Shaping a nanobody against a peptidase A2 domain

The target is a peptidase A2 domain-containing protein from Halanaerobiaceae, possibly a single domain of it. The site is a set of strands and adjoining loops, where a hydrophobic patch lies among charged side chains.

Target sequence: MTFKIQIKDNLPFVQMKVQYKDKEKMLKNVLVDTGSASSILKGELVREIGIKPEPEDILGSVRGVGGSEFVYIKRVDLLSIGDIIVDDFKIDVGEMDYGFDIDAIIGMDFLQKTGAIIDLHNCSISR

Starting nanobody: DVQLQASGGGSVQAGGSLRLSCVASQNIALIYYMGWYRQVPGSQRERVALISSTQIILAGSVEGRFTISRDNAKNSIYLQMNNLKPEDSAVYYCRANTEDSYWGQGTQVTVSS

Predicted structure:
Amino acid sequence: MTFKIQIKDNLPFVQMKVQYKDKEKMLKNVLVDTGSASSILKGELVREIGIKPEPEDILGSVRGVGGSEFVYIKRVDLLSIGDIIVDDFKIDVGEMDYGFDIDAIIGMDFLQKTGAIIDLHNCSISR
Amino acid sequence: DVQLQASGGGSVQAGGSLRLSCVASQNIALIYYMGWYRQVPGSQRERVALISSTQIILAGSVEGRFTISRDNAKNSIYLQMNNLKPEDSAVYYCRANTEDSYWGQGTQVTVSS
């Protein structure tokens, strides 16, 4: 099965579902970024499914446009882009205040683990 | 909306086998993924197995004992449960994921010592 990539400002976006414990949320503006080593969720959006900073969480930083950003690390139960699925996934959570509409970034950790195929000519992602 | 009918539960002795079936009301080739969850009273639902067109994910506790499969022609998925243990006793629910998530009513599995 193949899933549509929406090109917004010449960048590839997908929809991704996040499951945490018994709750789930569809993230609609997820940037596909082969230039990022790690994936990151926008903390504001995932708070409604119970993803929040806790005293035992490991803190980290990620490098991006305009410098480094502080994140905390969570283990989510499932990530899915259509029929492309991964369970028990470590992911960064940060503010992601970049001045444009991004709900998450999926990076090389997700893409390599799932074996995703990005077809930029047909604007599709599959496995 | 996807309607799911789970069946095949029952009572067996430890070491026995059962096969659960889940029939979907829609073409499962259009469903992103399906799977089985189980619940013991007083606990959260636990994911047992997922299947998509290209992937299978099994919980570690059932790996080597359970097998998930799909039959697109019958709009069905199956959970073959071998070498059953009393710890496997639960209500088993079928789940389907599209943009939304859908659940069946469940089927009871009881494994006695």

Every structure here is predicted, and every effect on binding is judged from those models rather than measured. Residues are numbered sequentially along each chain, not by an antibody scheme. Each round changes the parent sequence, meaning the best design so far.

Round 1. Binder Ser101, in CDR3, only grazes target Lys17 and Glu24. Does the Ser101Arg variant gain or lose predicted affinity?

Result: It loses a great deal of predicted affinity and is dropped. No reliable pose emerges, so repulsion from target Lys17 is only a possible cause.

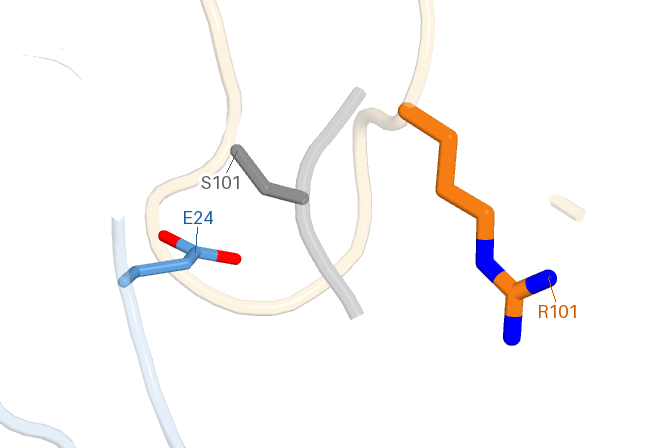
Ser101Arg overlaid on the parent pose near target Glu24, with the old side chain gray, the new one orange and target residues blue. In every panel, a dashed line is a polar contact in that particular model; the text goes by what most predictions agree on, which may be fewer bonds.

Round 2. Binder Ala29, in CDR1, just brushes target Met1. Does Ala29Glu make the nanobody bind better in the model?

Result: Yes, predicted binding goes up, and Glu29 joins the parent sequence. It too scarcely reaches target Met1. Binder Thr54 now rests against target Arg127, but no direct contact of the glutamate explains the gain.

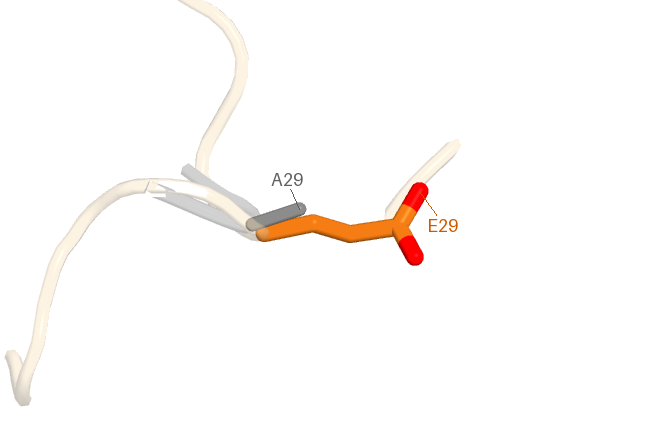
Ala29Glu, with no target residue close enough to draw.

Round 3. In CDR2, binder Thr54 hydrogen-bonds to and lies against target Arg127, while binder Ile57 sits on target Ile85 and Asp87. Does Thr54Ser + Ile57Leu cost any predicted binding?

Result: Yes, much predicted binding is lost, and the parent stays. Ser54 keeps the hydrogen bonds but not the packing, and Leu57 adds target Val86 to its neighbours. The missing threonine methyl may matter, though this round cannot separate the changes.

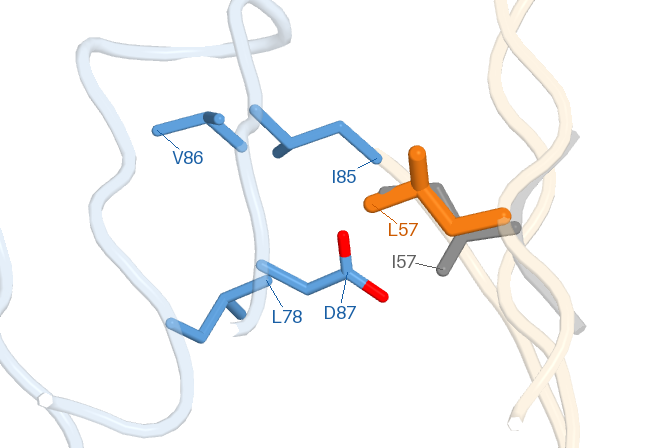
Ile57Leu with target Leu78, Ile85, Val86 and Asp87.

Round 4. Binder Tyr33, in CDR1, covers target Leu78, Ser80 and Ile85, and binder Asn97, in CDR3, hardly meets target Lys17. How would Tyr33Phe + Asn97Asp fare against the parent sequence?

Result: It is predicted to do better, and both changes are carried forward. Phe33 covers the same residues, and Asp97 forms a salt bridge with target Lys17. A plain aromatic ring plausibly suits the largely hydrophobic patch, as a carboxylate suits the lysine, but neither can take sole credit.

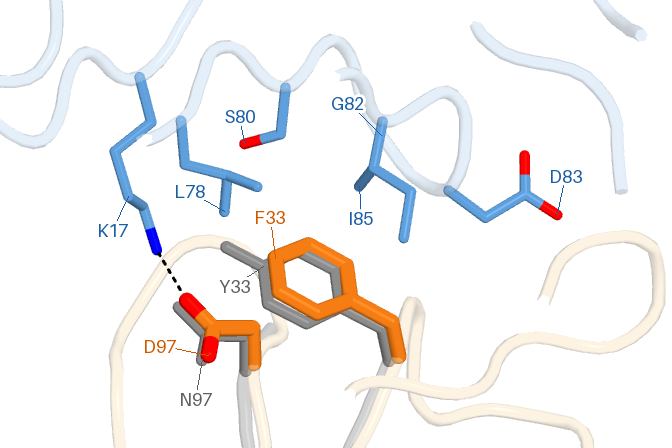
Tyr33Phe + Asn97Asp with target Lys17, Leu78, Ser80, Gly82, Asp83 and Ile85.

Round 5. Binder Thr54 hydrogen-bonds to target Arg127 through backbone and side chain. Does Thr54Asp sacrifice modelled binding strength?

Result: No, modelled strength is preserved, though without a gain the parent stays. Asp54 lies against the arginine and forms a salt bridge, which may compensate for the lost hydrogen bonds.

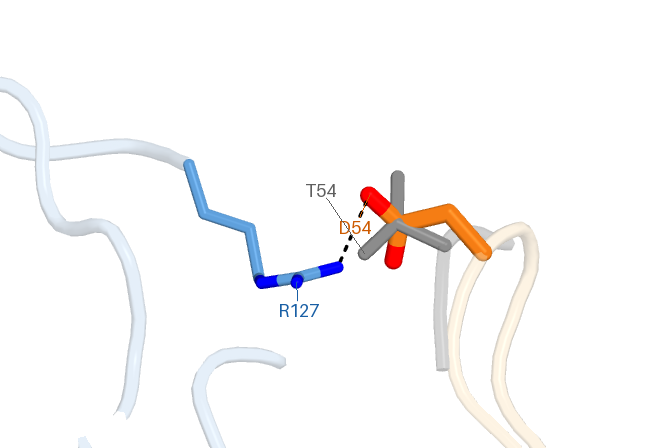
Thr54Asp with target Arg127.

Round 6. Binder Leu30, in CDR1, skims target Met1. Binder Gln55, in CDR2, hydrogen-bonds to the backbone of target Ile85 and nestles against that residue and target Arg127. Does Leu30Trp + Gln55Trp strengthen predicted binding?

Result: No, predicted binding gets far weaker, and the pair is discarded. The model cannot place this variant with confidence. A bulky indole may not fit where the glutamine sat, although either change could contribute.

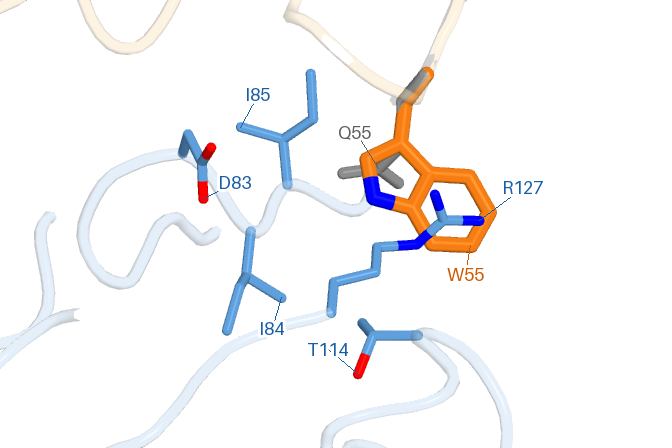
Gln55Trp overlaid on the parent pose, with target Asp83, Ile84, Ile85, Thr114 and Arg127.

Round 7. Binder Glu29 has only glancing contact with target Met1. Does the charge reversal Glu29Arg gain or lose computed affinity?

Result: Neither; computed affinity is about unchanged, and Glu29 stays. Arg29 is just as peripheral, while binder Asp97 now sits near the like-charged target Glu24. The earlier gain at binder position 29 therefore seems not to require a negative charge.

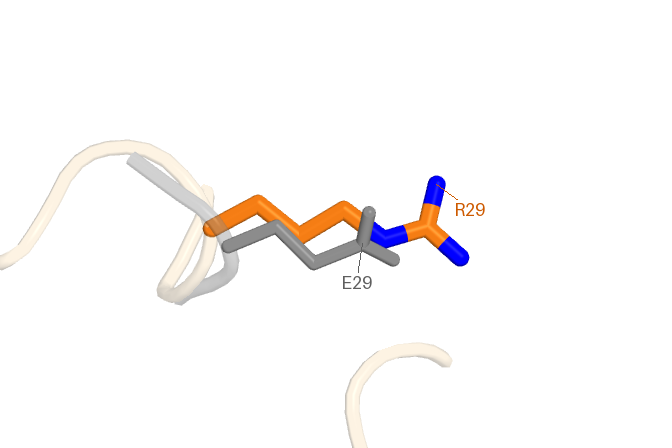
Glu29Arg, with no target residue near enough to show.

Round 8. Binder Asp97 holds a salt bridge with target Lys17. Does Asp97Tyr make for better binding in the model?

Result: No, it is predicted to bind far worse, so Asp97 remains. Tyr97 leans on and hydrogen-bonds to target Gln19. Target Lys17 loses the salt bridge and a hydrogen bond from binder Ser101, which probably outweighs both the new contacts and its relief from the nearby positive charge of binder Arg95.

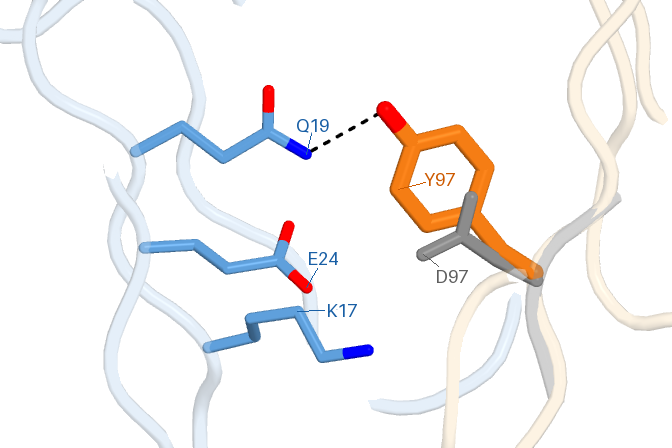
Asp97Tyr with target Lys17, Gln19 and Glu24.

Round 9. Binder Ile31, in CDR1, grazes target Met1, and binder Gln55 engages target Ile85 and Arg127. Does Ile31Phe + Gln55Glu cost any expected binding?

Result: Yes, the expected loss is large, and neither change is kept. Phe31 remains marginal. Glu55 forms a salt bridge with target Arg127 but gives up its packing and the hydrogen bond to the target Ile85 backbone. Binder Thr54 also loses its hydrogen bonds to the arginine, and binder Phe33 leaves target Ser80. One plausible cause is that glutamate lacks the amide hydrogen-bond donor of glutamine, though that change is not isolated.

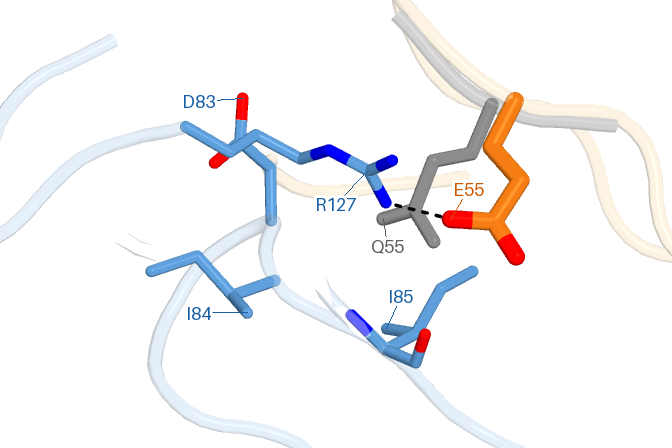
Gln55Glu with target Asp83, Ile84, Ile85 and Arg127.

Round 10. Binder Ile57 rests on target Ile85 and Asp87. Were the binder to carry Ile57Leu alone, how would it fare?

Result: It is predicted to be on par with the parent, which stays. Leu57 keeps those contacts and reaches target Val86. This points to Thr54Ser, or the combination, as the trouble in round 3, although the parent has changed since.

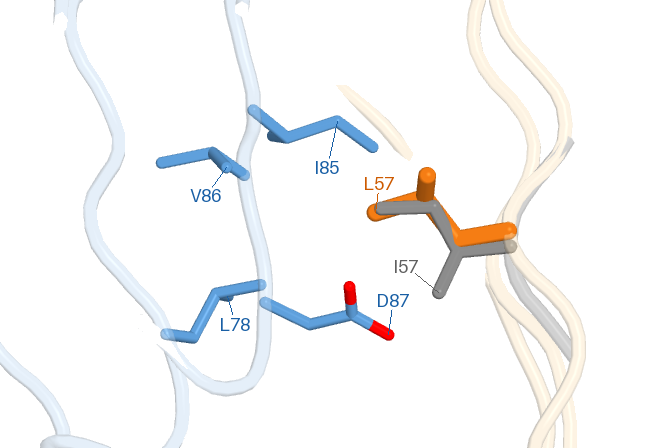
Ile57Leu with target Leu78, Ile85, Val86 and Asp87.

Round 11. Binder Thr54 hydrogen-bonds to target Arg127. Binder Arg95, in CDR3, forms a salt bridge with target Glu24, close to the like-charged target Lys17. Does Thr54Phe + Arg95Asp sacrifice predicted strength?

Result: Yes, predicted strength falls sharply, and the pair is rejected. There is no dependable pose to inspect. Asp95 might repel target Glu24, and Phe54 puts a large ring in a polar spot, so either could be responsible.

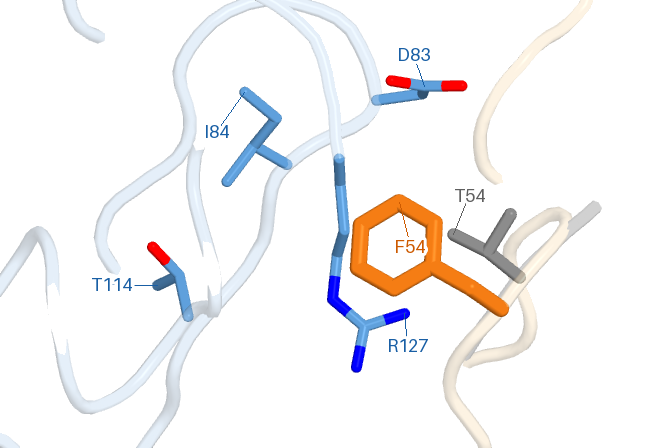
Thr54Phe overlaid on the parent pose, with target Asp83, Ile84, Thr114 and Arg127.

Round 12. Binder Leu30 scarcely contacts target Met1. Does Leu30Tyr strengthen modelled binding?

Result: No, modelled binding stays about the same, and Leu30 is retained. Tyr30 also only brushes the methionine, suggesting that a ring here has little to engage.

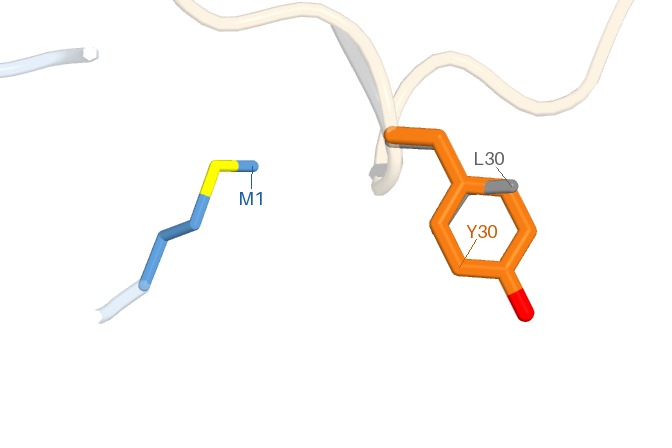
Leu30Tyr with target Met1.

Round 13. Binder Ser52, in CDR2, lightly touches target Asp83, and binder Arg95 pairs with target Glu24. Does Ser52Leu + Arg95Ser gain or lose predicted affinity?

Result: Predicted affinity drops steeply, and the parent stands. The placement of the binder becomes uncertain. Removing the positive charge at position 95 or adding bulk at position 52 could each explain the loss.

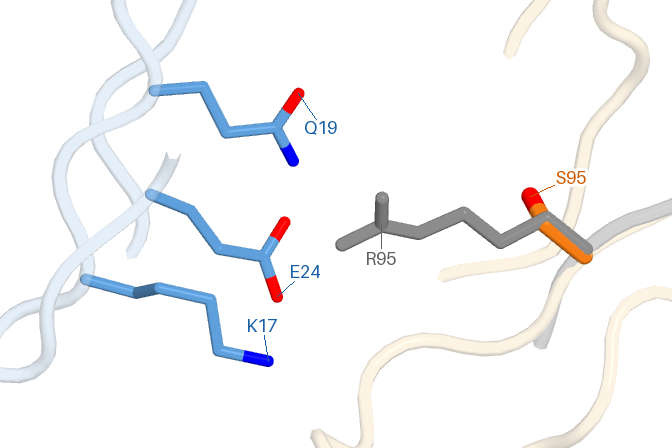
Arg95Ser overlaid on the parent pose, with target Lys17, Gln19 and Glu24.

Round 14. Binder Ile57 lies against target Ile85 and Asp87. Does Ile57Thr improve computed binding?

Result: No, computed binding is worse, and Ile57 stays. Thr57 touches the same residues, but being smaller and more polar it probably covers target Ile85 less well.

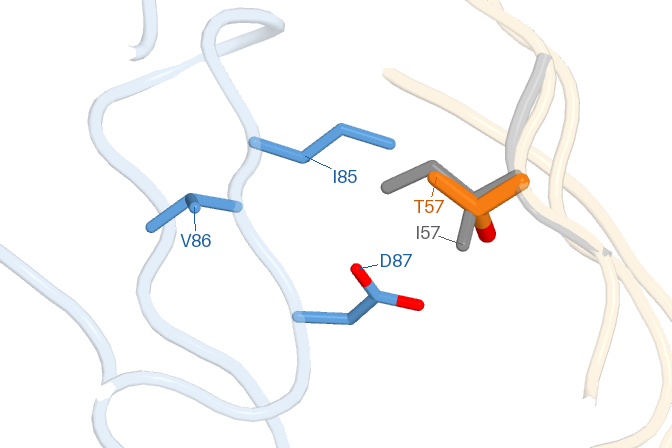
Ile57Thr with target Ile85, Val86 and Asp87.

Round 15. Binder Leu30 sits at the fringe of target Met1. Does Leu30Ile cost any predicted binding?

Result: There is no cost; predicted binding holds, and the parent is unchanged. Ile30 makes the same faint contact, consistent with a position that contributes little.

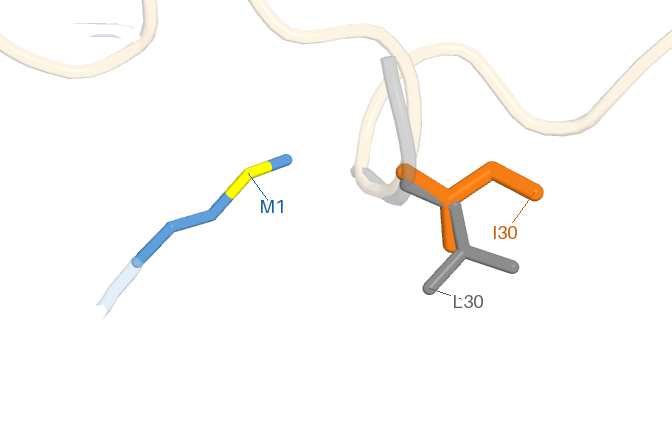
Leu30Ile with target Met1.

Round 16. Binder Tyr32, in CDR1, spreads across target Met1, Phe3, Gly82 and Asp83. How would a binder carrying Tyr32Leu compare?

Result: It is predicted to do worse than the parent and is set aside. Leu32 loses target Met1 while keeping the others, and binder Ser53 gains a hydrogen bond to target Asp83. The broad aromatic side chain seems to span these loops better.

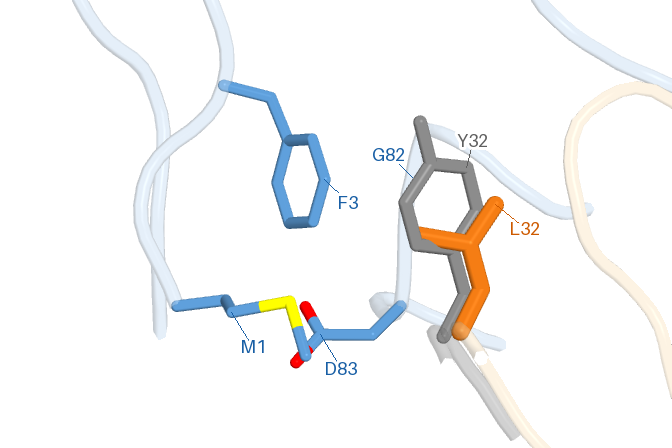
Tyr32Leu with target Met1, Phe3, Gly82 and Asp83.

Round 17. Binder Arg95 bridges to target Glu24 and lies near target Lys17. Does Arg95Lys sacrifice expected strength?

Result: No, expected strength is preserved, and Arg95 stays. Lys95 keeps the salt bridge and clears target Lys17, which gains a backbone hydrogen bond from binder Asp100. Against that, binder Asp97 comes near the like-charged target Glu24. Either positive side chain appears to serve.

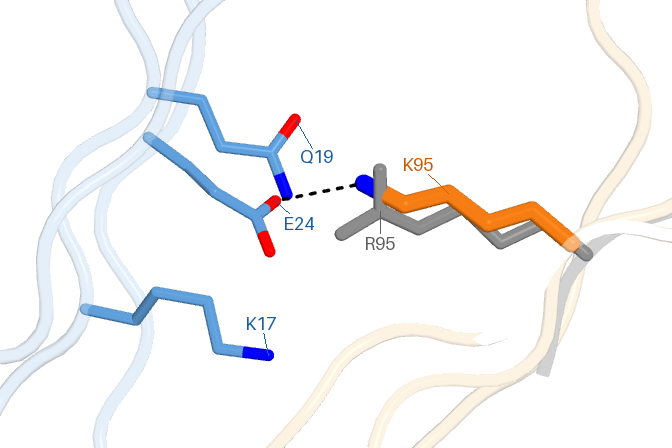
Arg95Lys with target Lys17, Gln19 and Glu24.

Round 18. Binder Ile31 skims target Met1, while binder Tyr32 covers target Met1, Phe3, Gly82 and Asp83. Does Ile31Leu + Tyr32Pro strengthen predicted binding?

Result: No, predicted binding weakens, and the pair is dropped. Leu31 stays peripheral, and Pro32 loses target Met1 as Leu32 did. That parallel suggests the missing tyrosine matters, though Ile31Leu may share the blame.

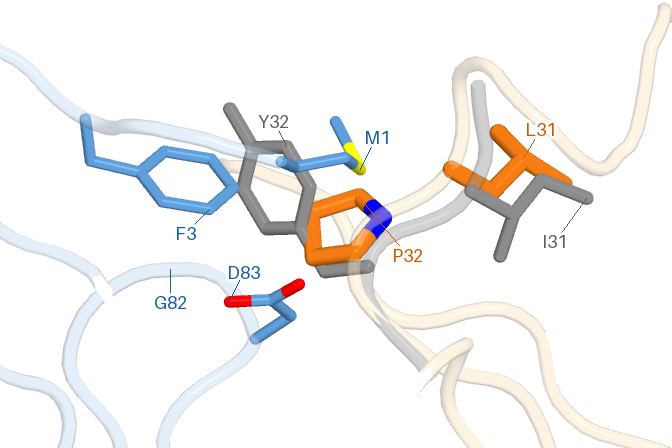
Ile31Leu + Tyr32Pro with target Met1, Phe3, Gly82 and Asp83.

Round 19. Binder Ile57 contacts target Ile85 and Asp87. Does Ile57Val gain or lose modelled affinity?

Result: Neither; modelled affinity is about unchanged, and Ile57 is kept. Val57 holds the same contacts. Since valine and threonine are similar in size, polarity is the likelier reason for the loss in round 14.

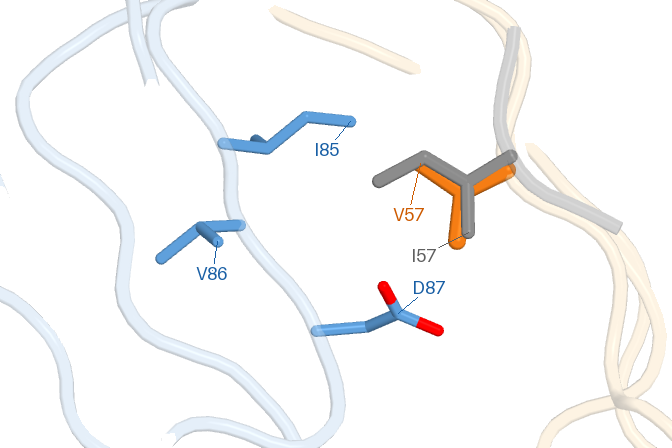
Ile57Val with target Ile85, Val86 and Asp87.

The best design is the one from round 4, carrying Ala29Glu + Tyr33Phe + Asn97Asp. It is predicted to bind far better than the starting nanobody, with a confidently modelled interface.

Final sequence: DVQLQASGGGSVQAGGSLRLSCVASQNIELIYFMGWYRQVPGSQRERVALISSTQIILAGSVEGRFTISRDNAKNSIYLQMNNLKPEDSAVYYCRADTEDSYWGQGTQVTVSS

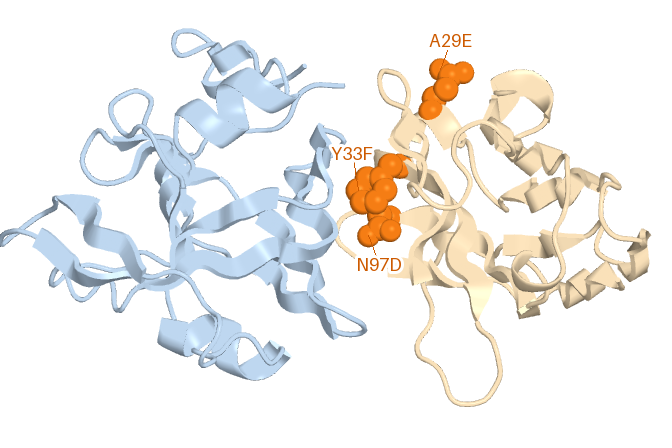
The whole final complex, with the target pale blue, the binder pale orange and the side chains that differ from the start as orange spheres.

For this target, the predictions favor hydrophobic cover on the strands with matched charges around it. Binder Phe33 and Leu50 cover target Leu78 and Ile85. Binder position 57 does best with an aliphatic side chain, whether isoleucine, leucine or valine, and binder Tyr32 spans the neighbouring loops. Among the charges, the models favor aspartate at binder position 97 for target Lys17, and arginine or lysine at binder position 95 for target Glu24, with the small binder Ser101 hydrogen-bonding to both target residues. They also favor threonine or aspartate at binder position 54 for target Arg127, and binder Gln55 for the backbone of target Ile85. Binder framework residues Tyr37, Gln44 and Arg47 meet target Gln19, Asp22 and Asp87 respectively, though their importance is untested.

On the binder, the predictions argue against arginine at 101, tyrosine at 97, polar threonine at 57 and loss of the aromatic ring at 32. Paired changes suggest, less certainly, avoiding replacement of Gln55, loss of the positive charge at 95, leucine at 52, and serine or phenylalanine at 54. Binder positions 29 and 30 lie at the rim and tolerate variety, with glutamate favored over alanine at 29 for reasons the contacts leave unclear.